The target is a BRCT domain-containing protein from Enterococcus.

Target sequence: MNEVFVFTGTLDCFTRKQAQQLVVALDGRFQQSVTKETTCLVAGKQPVTLFDSGESLKRKQALKQHVKILSEEAFLRLCIEQLTKYQKIETEREETHT

Starting antibody Fv, numbered sequentially per chain (H: heavy, L: light, target residues unprefixed): VH: QVQLQESGPGLVKPSETLSLTCTVSGFTSRFYLNHWVRQAPGKGLEWLGVILLVGVTSYNTPFTSRLTISVDTSKNQFSLKLSSVTAADTAVYYCARWLEGALAHWGQGTLVTVSS VL: EIVLTQSPDFQSVTPKEKVTITCRASQSVGNKLHWYQQKPDQSPKLLIKHATTLQSGIPSRFSGSGSGTDFTLTINSLEAEDAATYYCQQNGEVTLTFGQGTKLEIK

Folding the sequences together gives this model.
Amino acid sequence: MNEVFVFTGTLDCFTRKQAQQLVVALDGRFQQSVTKETTCLVAGKQPVTLFDSGESLKRKQALKQHVKILSEEAFLRLCIEQLTKYQKIETEREETHT
Amino acid sequence: QVQLQESGPGLVKPSETLSLTCTVSGFTSRFYLNHWVRQAPGKGLEWLGVILLVGVTSYNTPFTSRLTISVDTSKNQFSLKLSSVTAADTAVYYCARWLEGALAHWGQGTLVTVSS
Amino acid sequence: EIVLTQSPDFQSVTPKEKVTITCRASQSVGNKLHWYQQKPDQSPKLLIKHATTLQSGIPSRFSGSGSGTDFTLTINSLEAEDAATYYCQQNGEVTLTFGQGTKLEIK
Repeated sequence: MNEVFVFTGTLDCFTRKQAQQLVVALDGRFQQSVTKETTCLVAGKQPVTLFDSGESLKRKQALKQHVKILSEEAFLRLCIEQLTKYQKIETEREETHT
Repeated sequence: QVQLQESGPGLVKPSETLSLTCTVSGFTSRFYLNHWVRQAPGKGLEWLGVILLVGVTSYNTPFTSRLTISVDTSKNQFSLKLSSVTAADTAVYYCARWLEGALAHWGQGTLVTVSS
Repeated sequence: EIVLTQSPDFQSVTPKEKVTITCRASQSVGNKLHWYQQKPDQSPKLLIKHATTLQSGIPSRFSGSGSGTDFTLTINSLEAEDAATYYCQQNGEVTLTFGQGTKLEIK
């Protein structure tokens, strides 16, 4: 995947570290803060009363820079699509190799 | 040929943990998408969850507090654990492999009966 | 969650006739709708993927159509071996759901 991710908030399916490891395994990149290279912000759940936290600032910066904001659901779907492509490539290579 | 085979105890007592293993053969992949699906006797198919790469999982909502899906990469084996079982968990349990956008390969299934 | 509703629940059919089974999704799933056949005491078998694509090894009498919310599985000349329960399944979201099933029996 040709994306640069920043994570904010709490994810239901995995820790932030696990999500970052998944991104790397799928040939993506991740960053701790939104930069001009950032392509996606994955927005997990945040407390309603969140005020001027580092998490809130990531979201504000992403909106300002027009970075794609993904829900956890949308992020998982993107990952599953990439895994499906890799499985297909690997299966085709196994069939031709033998 | 890709083959999936479920195994584990066929009888589990109420309140205990149901534990199953799915062994995948004929294909080695770094790219998981192993699903678990169950079917109560005379009923339809119910999706339980999926494991992705690096042990990342997604579970069907009713099972989020009781279900654990994991993988042993050295053995190409996937595991299902369902805690605090009741008679309602009696079912045939299938593992299935997602390929090219659908559940293309299914194990033969294993019946698990929850009974005293 | 996306609910899939099949129709009919049950149908008794004569060999060589055309059979139509429908699946309606509670919200659009695009083409991410798949059909499975389950014969008695067997595991499900993939028939049609992405609404219309026949899986390798499946007889050409099976076909699928539709997109969005309304989908149809057609068996153009029913054979005795087609007596089974048929399920639709969606992946328009990460949580997969199945239709309730349609049981076909031979008269």

All structures and binding outcomes here are computed predictions, not measurements.

## Mutant 1: H:L52V/H:R97K

Q: H:L52 packs against I80 and L83, while H:R97 grazes Q87. Does H:L52V/H:R97K hold onto the target as well as the starting design, our first reference?

A: No, it is predicted to hold on less well. Valine keeps L83 but loses I80, and lysine still grazes Q87. Shorter hydrophobic reach is a plausible cause, though neither mutation is tested alone.

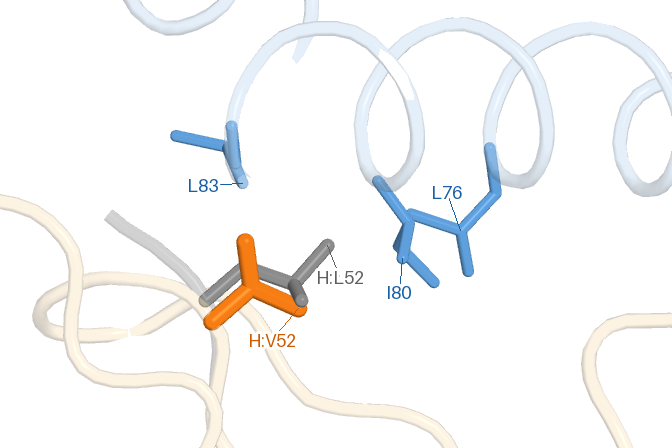
H:L52V near L76, I80 and L83, with the old side chain gray, the new one orange and target residues blue. Throughout, dashed lines are the polar contacts of just the one model drawn; the text follows the consensus of the predictions, so the two can differ.

## Mutant 2: H:V54A/H:L99Y

Q: H:V54 has no consistent target contact, and H:L99 rests on Q87. What is the expected affinity change for H:V54A/H:L99Y?

A: A large predicted decrease. No reliable bound arrangement emerges, so contacts cannot explain it.

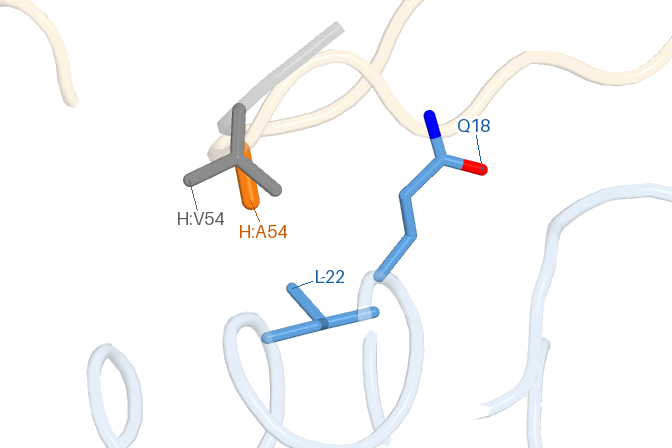
H:V54A near Q18 and L22, overlaid on the reference pose.

## Mutant 3: H:E100D

Q: H:E100, in the third heavy-chain loop, brushes T84 and K88. Does H:E100D improve binding?

A: Yes, a large predicted improvement, making this the reference. Aspartate packs against T84 and forms a salt bridge with K88. Elsewhere, H:S29 gains a hydrogen bond to E90, H:L53 reaches L83, and H:L52 trades I80 for L22. The shorter side chain probably fits better against this helix.

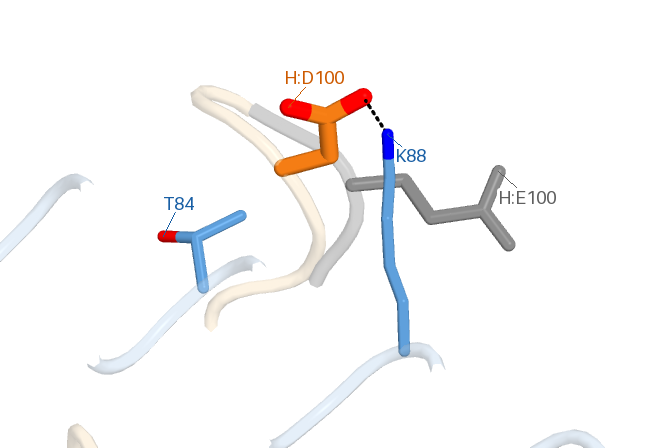
H:E100D beside T84 and K88.

## Mutant 4: H:V56I/H:D100N

Q: H:V56 contacts F14, while H:D100 meets T84 and pairs with K88. If the binder carried H:V56I/H:D100N, would binding get stronger?

A: No, it is predicted to weaken sharply. Isoleucine adds L22, but neutral asparagine loses the salt bridge and only skims the helix. H:L33 also loses I80. Either mutation could be unsettling the fit.

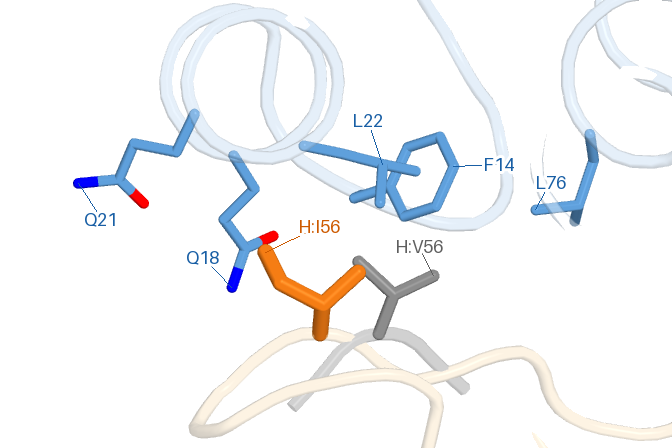
H:V56I among F14, Q18 and L22.

## Mutant 5: H:L33I/H:L53P

Q: H:L33 touches I80 and L83, and H:L53 touches L22, A25 and L83. Does H:L33I/H:L53P hold on as well as before?

A: Yes, and it is predicted to hold even better, so both mutations join the reference. Isoleucine keeps the same partners and proline gives up A25. H:L52 swaps L22 back for I80, while H:V56 gains Q18 and L22. Together, the more constrained residues may position their neighbors better.

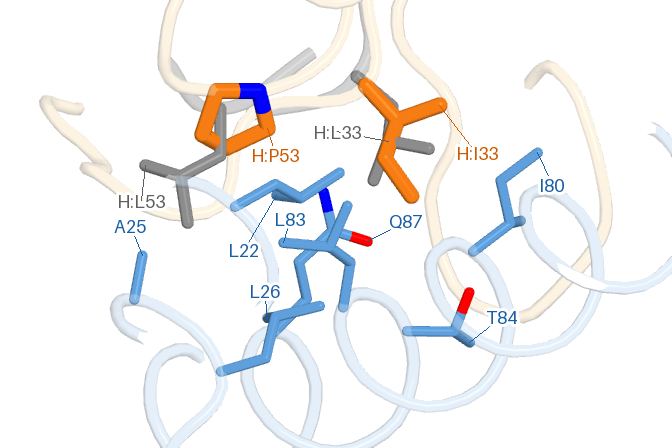
H:L33I/H:L53P near L22, A25, I80 and L83.

## Mutant 6: H:S29Y/H:P53M

Q: H:S29 hydrogen-bonds to E90, and H:P53 sits against L22 and L83. What affinity change is expected for H:S29Y/H:P53M?

A: A predicted decrease. Tyrosine loses the hydrogen bond, and methionine exchanges L22 for A25. The missing bond, a more flexible loop, or both could be responsible.

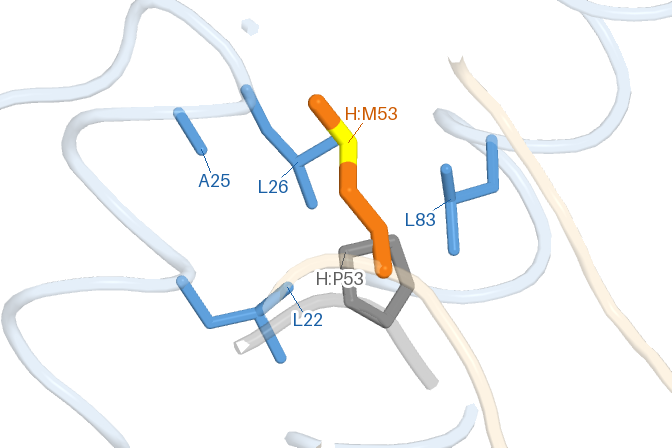
H:P53M near L22, A25 and L83.

## Mutant 7: H:D100L

Q: H:D100 lies against K88 and forms a salt bridge with it. Is H:D100L an improvement?

A: No, predicted binding is neither better nor worse, so the reference stands. Leucine packs against Q87 and K88 and makes a backbone hydrogen bond to Q87, while H:W98 loses I80 and T84. The new contacts may offset the losses, suggesting that charge is optional here.

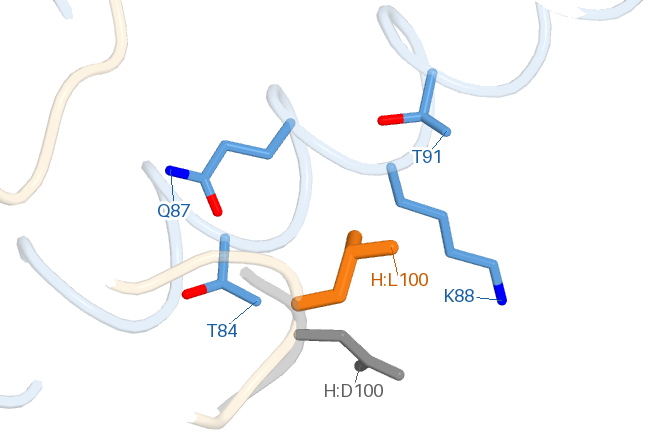
H:D100L beside T84, Q87 and K88.

## Mutant 8: H:V54A/L:E93G

Q: H:V54 now contacts Q21 and L22, and L:E93 lies near the similarly negative E73. Would H:V54A/L:E93G strengthen binding?

A: No, modelled binding stays about the same. Alanine keeps both partners. Glycine removes the like-charge pairing, but L:V94 loses its backbone hydrogen bond to E73, perhaps cancelling any gain. Alanine's tolerance here points toward H:L99Y as mutant 2's problem, although the backgrounds differ.

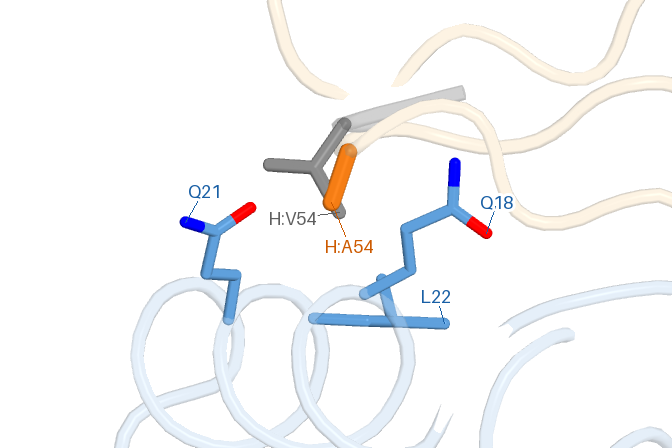
H:V54A near Q18, Q21 and L22.

## Mutant 9: H:S29T/H:T57V

Q: H:S29 hydrogen-bonds to E90, and H:T57 to the backbone of C13. Does H:S29T/H:T57V hold on as well as the reference?

A: Yes, just as well in the prediction, and the reference is unchanged. Threonine's hydroxyl preserves the E90 bond. Valine packs against C13, possibly making up for the bond lost there.

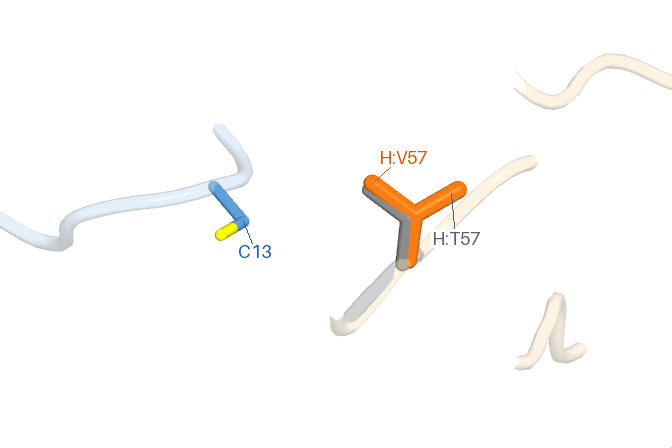
H:T57V beside C13.

## Mutant 10: H:R30S/H:I33T

Q: H:R30 grazes E90, and H:I33 packs against I80 and L83. How is affinity expected to change with H:R30S/H:I33T?

A: It is predicted to fall steeply, leaving no trustworthy pose to inspect. A polar threonine facing hydrophobic residues is a reasonable suspect, but losing the arginine may also matter.

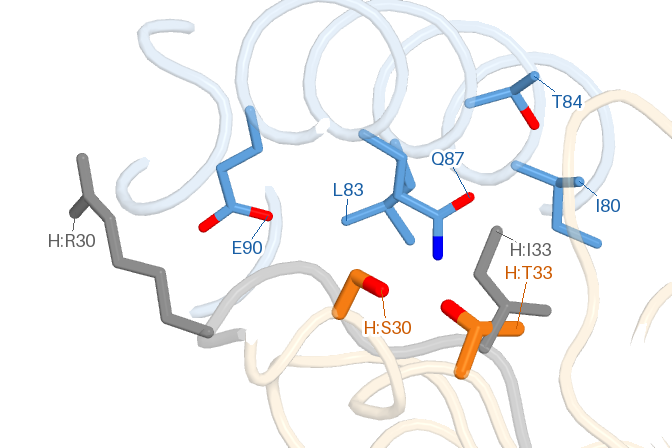
H:R30S/H:I33T near I80, L83 and E90, overlaid on the reference pose.

## Mutant 11: H:F27V/H:L52F

Q: H:F27 lies on E90 and E94, and H:L52 on I80 and L83. Does H:F27V/H:L52F improve binding?

A: No, it is a large predicted regression. Valine scarcely reaches E94. Phenylalanine adds L76, but H:P53 and H:V54 lose L22, and H:V56 loses Q18. Extra bulk may displace this loop while the smaller valine sacrifices packing elsewhere.

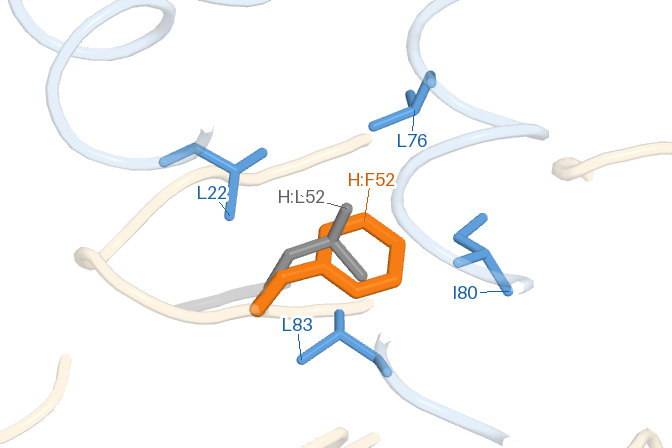
H:L52F among L22, L76, I80 and L83.

## Mutant 12: H:V56L/H:W98P

Q: H:V56 contacts F14, Q18 and L22. H:W98 touches I80 and hydrogen-bonds to T84 and, through backbone, Q87. Would H:V56L/H:W98P bind more strongly?

A: No, predicted binding stays about the same. Leucine keeps valine's partners, while proline only brushes Q87. The contacts do not explain why losing tryptophan is tolerated.

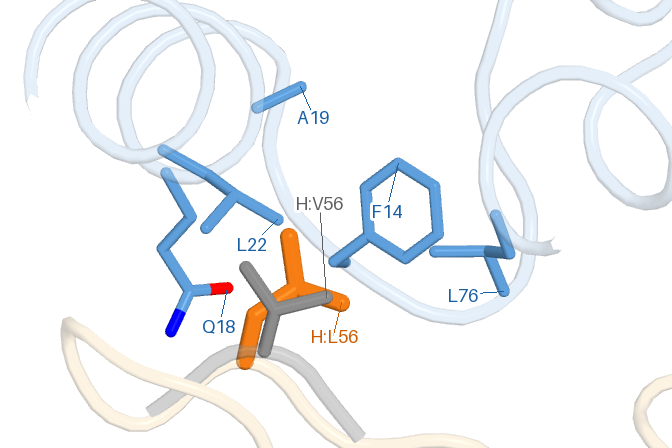
H:V56L among F14, Q18 and L22.

## Mutant 13: H:L99I

Q: H:L99 rests on Q87. Does H:L99I still hold on as well?

A: Yes, it is computed to hold just as well, leaving the reference in place. Isoleucine makes only glancing contact with Q87, so that packing probably contributes little.

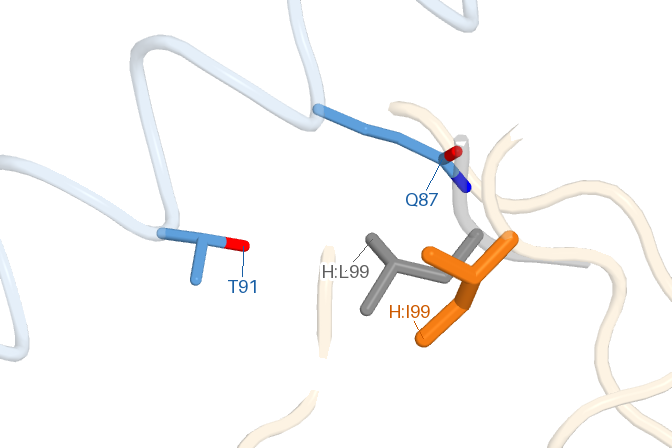
H:L99I beside Q87 and T91.

## Mutant 14: H:S58A/L:G92D

Q: H:S58 skims C13 and L76, and L:G92 skims R77. What is the expected affinity change for H:S58A/L:G92D?

A: None to speak of is predicted. Alanine stays peripheral, while aspartate gains a salt bridge and a backbone hydrogen bond with R77. The cost of stripping water from the charges may cancel the benefit.

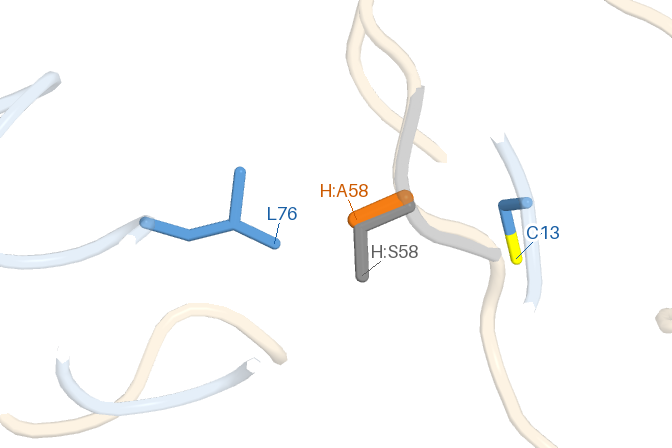
H:S58A near C13 and L76.

## Mutant 15: H:V56L/L:E93Y

Q: H:V56 touches F14, Q18 and L22, and L:E93 faces E73's negative charge. Is H:V56L/L:E93Y an improvement?

A: No, modelled binding is neither better nor worse. Leucine retains those contacts and tyrosine packs against E73. As in mutant 8, the repulsion appears to cost little.

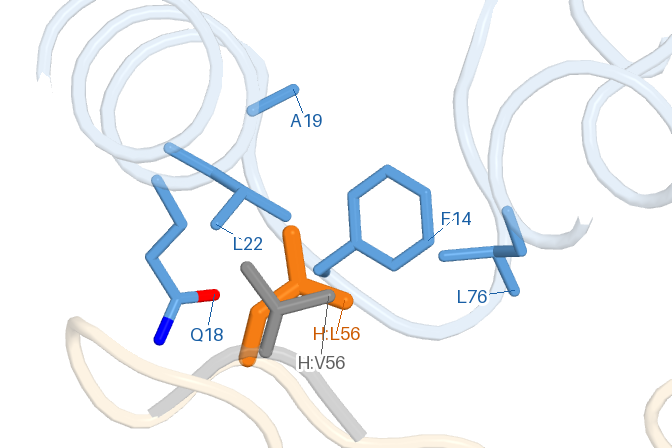
H:V56L near F14, Q18 and L22.

## Mutant 16: H:F27W

Q: H:F27 lies against E90 and E94. If the binder carried H:F27W, would binding get stronger?

A: No, it is expected to stay about the same. Tryptophan keeps E90 but loses E94, suggesting that either aromatic side chain suffices.

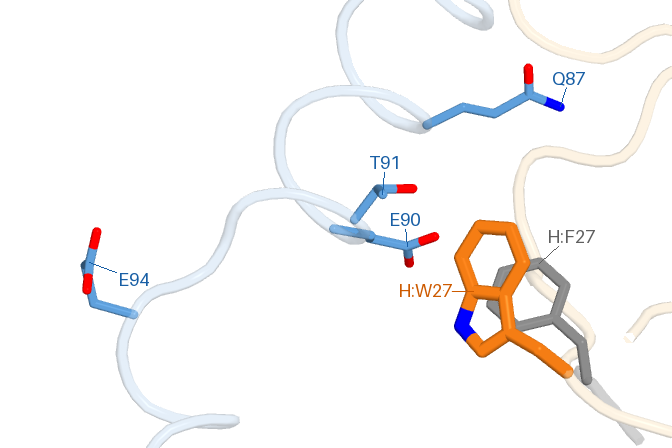
H:F27W near E90, T91 and E94.

## What this target wants

The best design is mutant 5, carrying H:L33I/H:L53P/H:E100D, and it is predicted to bind far better than the start.

Final sequence: VH: QVQLQESGPGLVKPSETLSLTCTVSGFTSRFYINHWVRQAPGKGLEWLGVILPVGVTSYNTPFTSRLTISVDTSKNQFSLKLSSVTAADTAVYYCARWLDGALAHWGQGTLVTVSS VL: EIVLTQSPDFQSVTPKEKVTITCRASQSVGNKLHWYQQKPDQSPKLLIKHATTLQSGIPSRFSGSGSGTDFTLTINSLEAEDAATYYCQQNGEVTLTFGQGTKLEIK

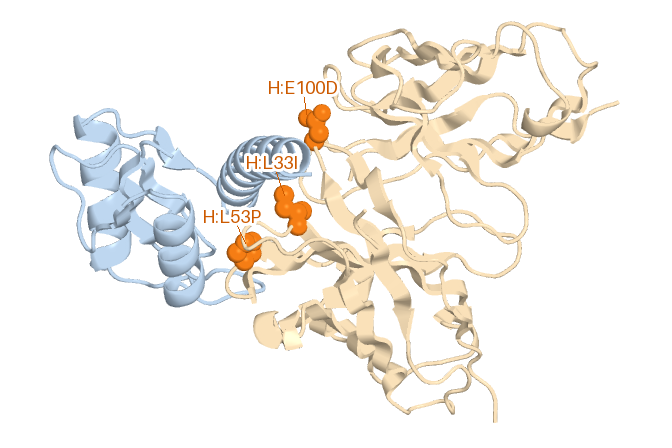
The final complex, with the target pale blue, the binder pale orange and side chains changed from the start as orange spheres.

The predictions favor modestly sized hydrophobic residues at the center: H:I33 and H:L52 against I80 and L83, H:P53 spanning L22 and L83, and valine or leucine at H:56 against F14, Q18 and L22. Farther along the helix bearing L83, they favor aspartate or leucine at H:100 beside K88, a small hydroxyl-bearing residue at H:29 for E90, and an aromatic at H:27.

Adjusting light-chain charges near E73 and R77 brings no predicted gain. The changes to avoid all come from paired mutations, so each remains a suspect only: polarity at H:33, shrinking or enlarging H:52, valine at H:27, tyrosine at H:29 or H:99, methionine at H:53, and the combination H:V56I/H:D100N.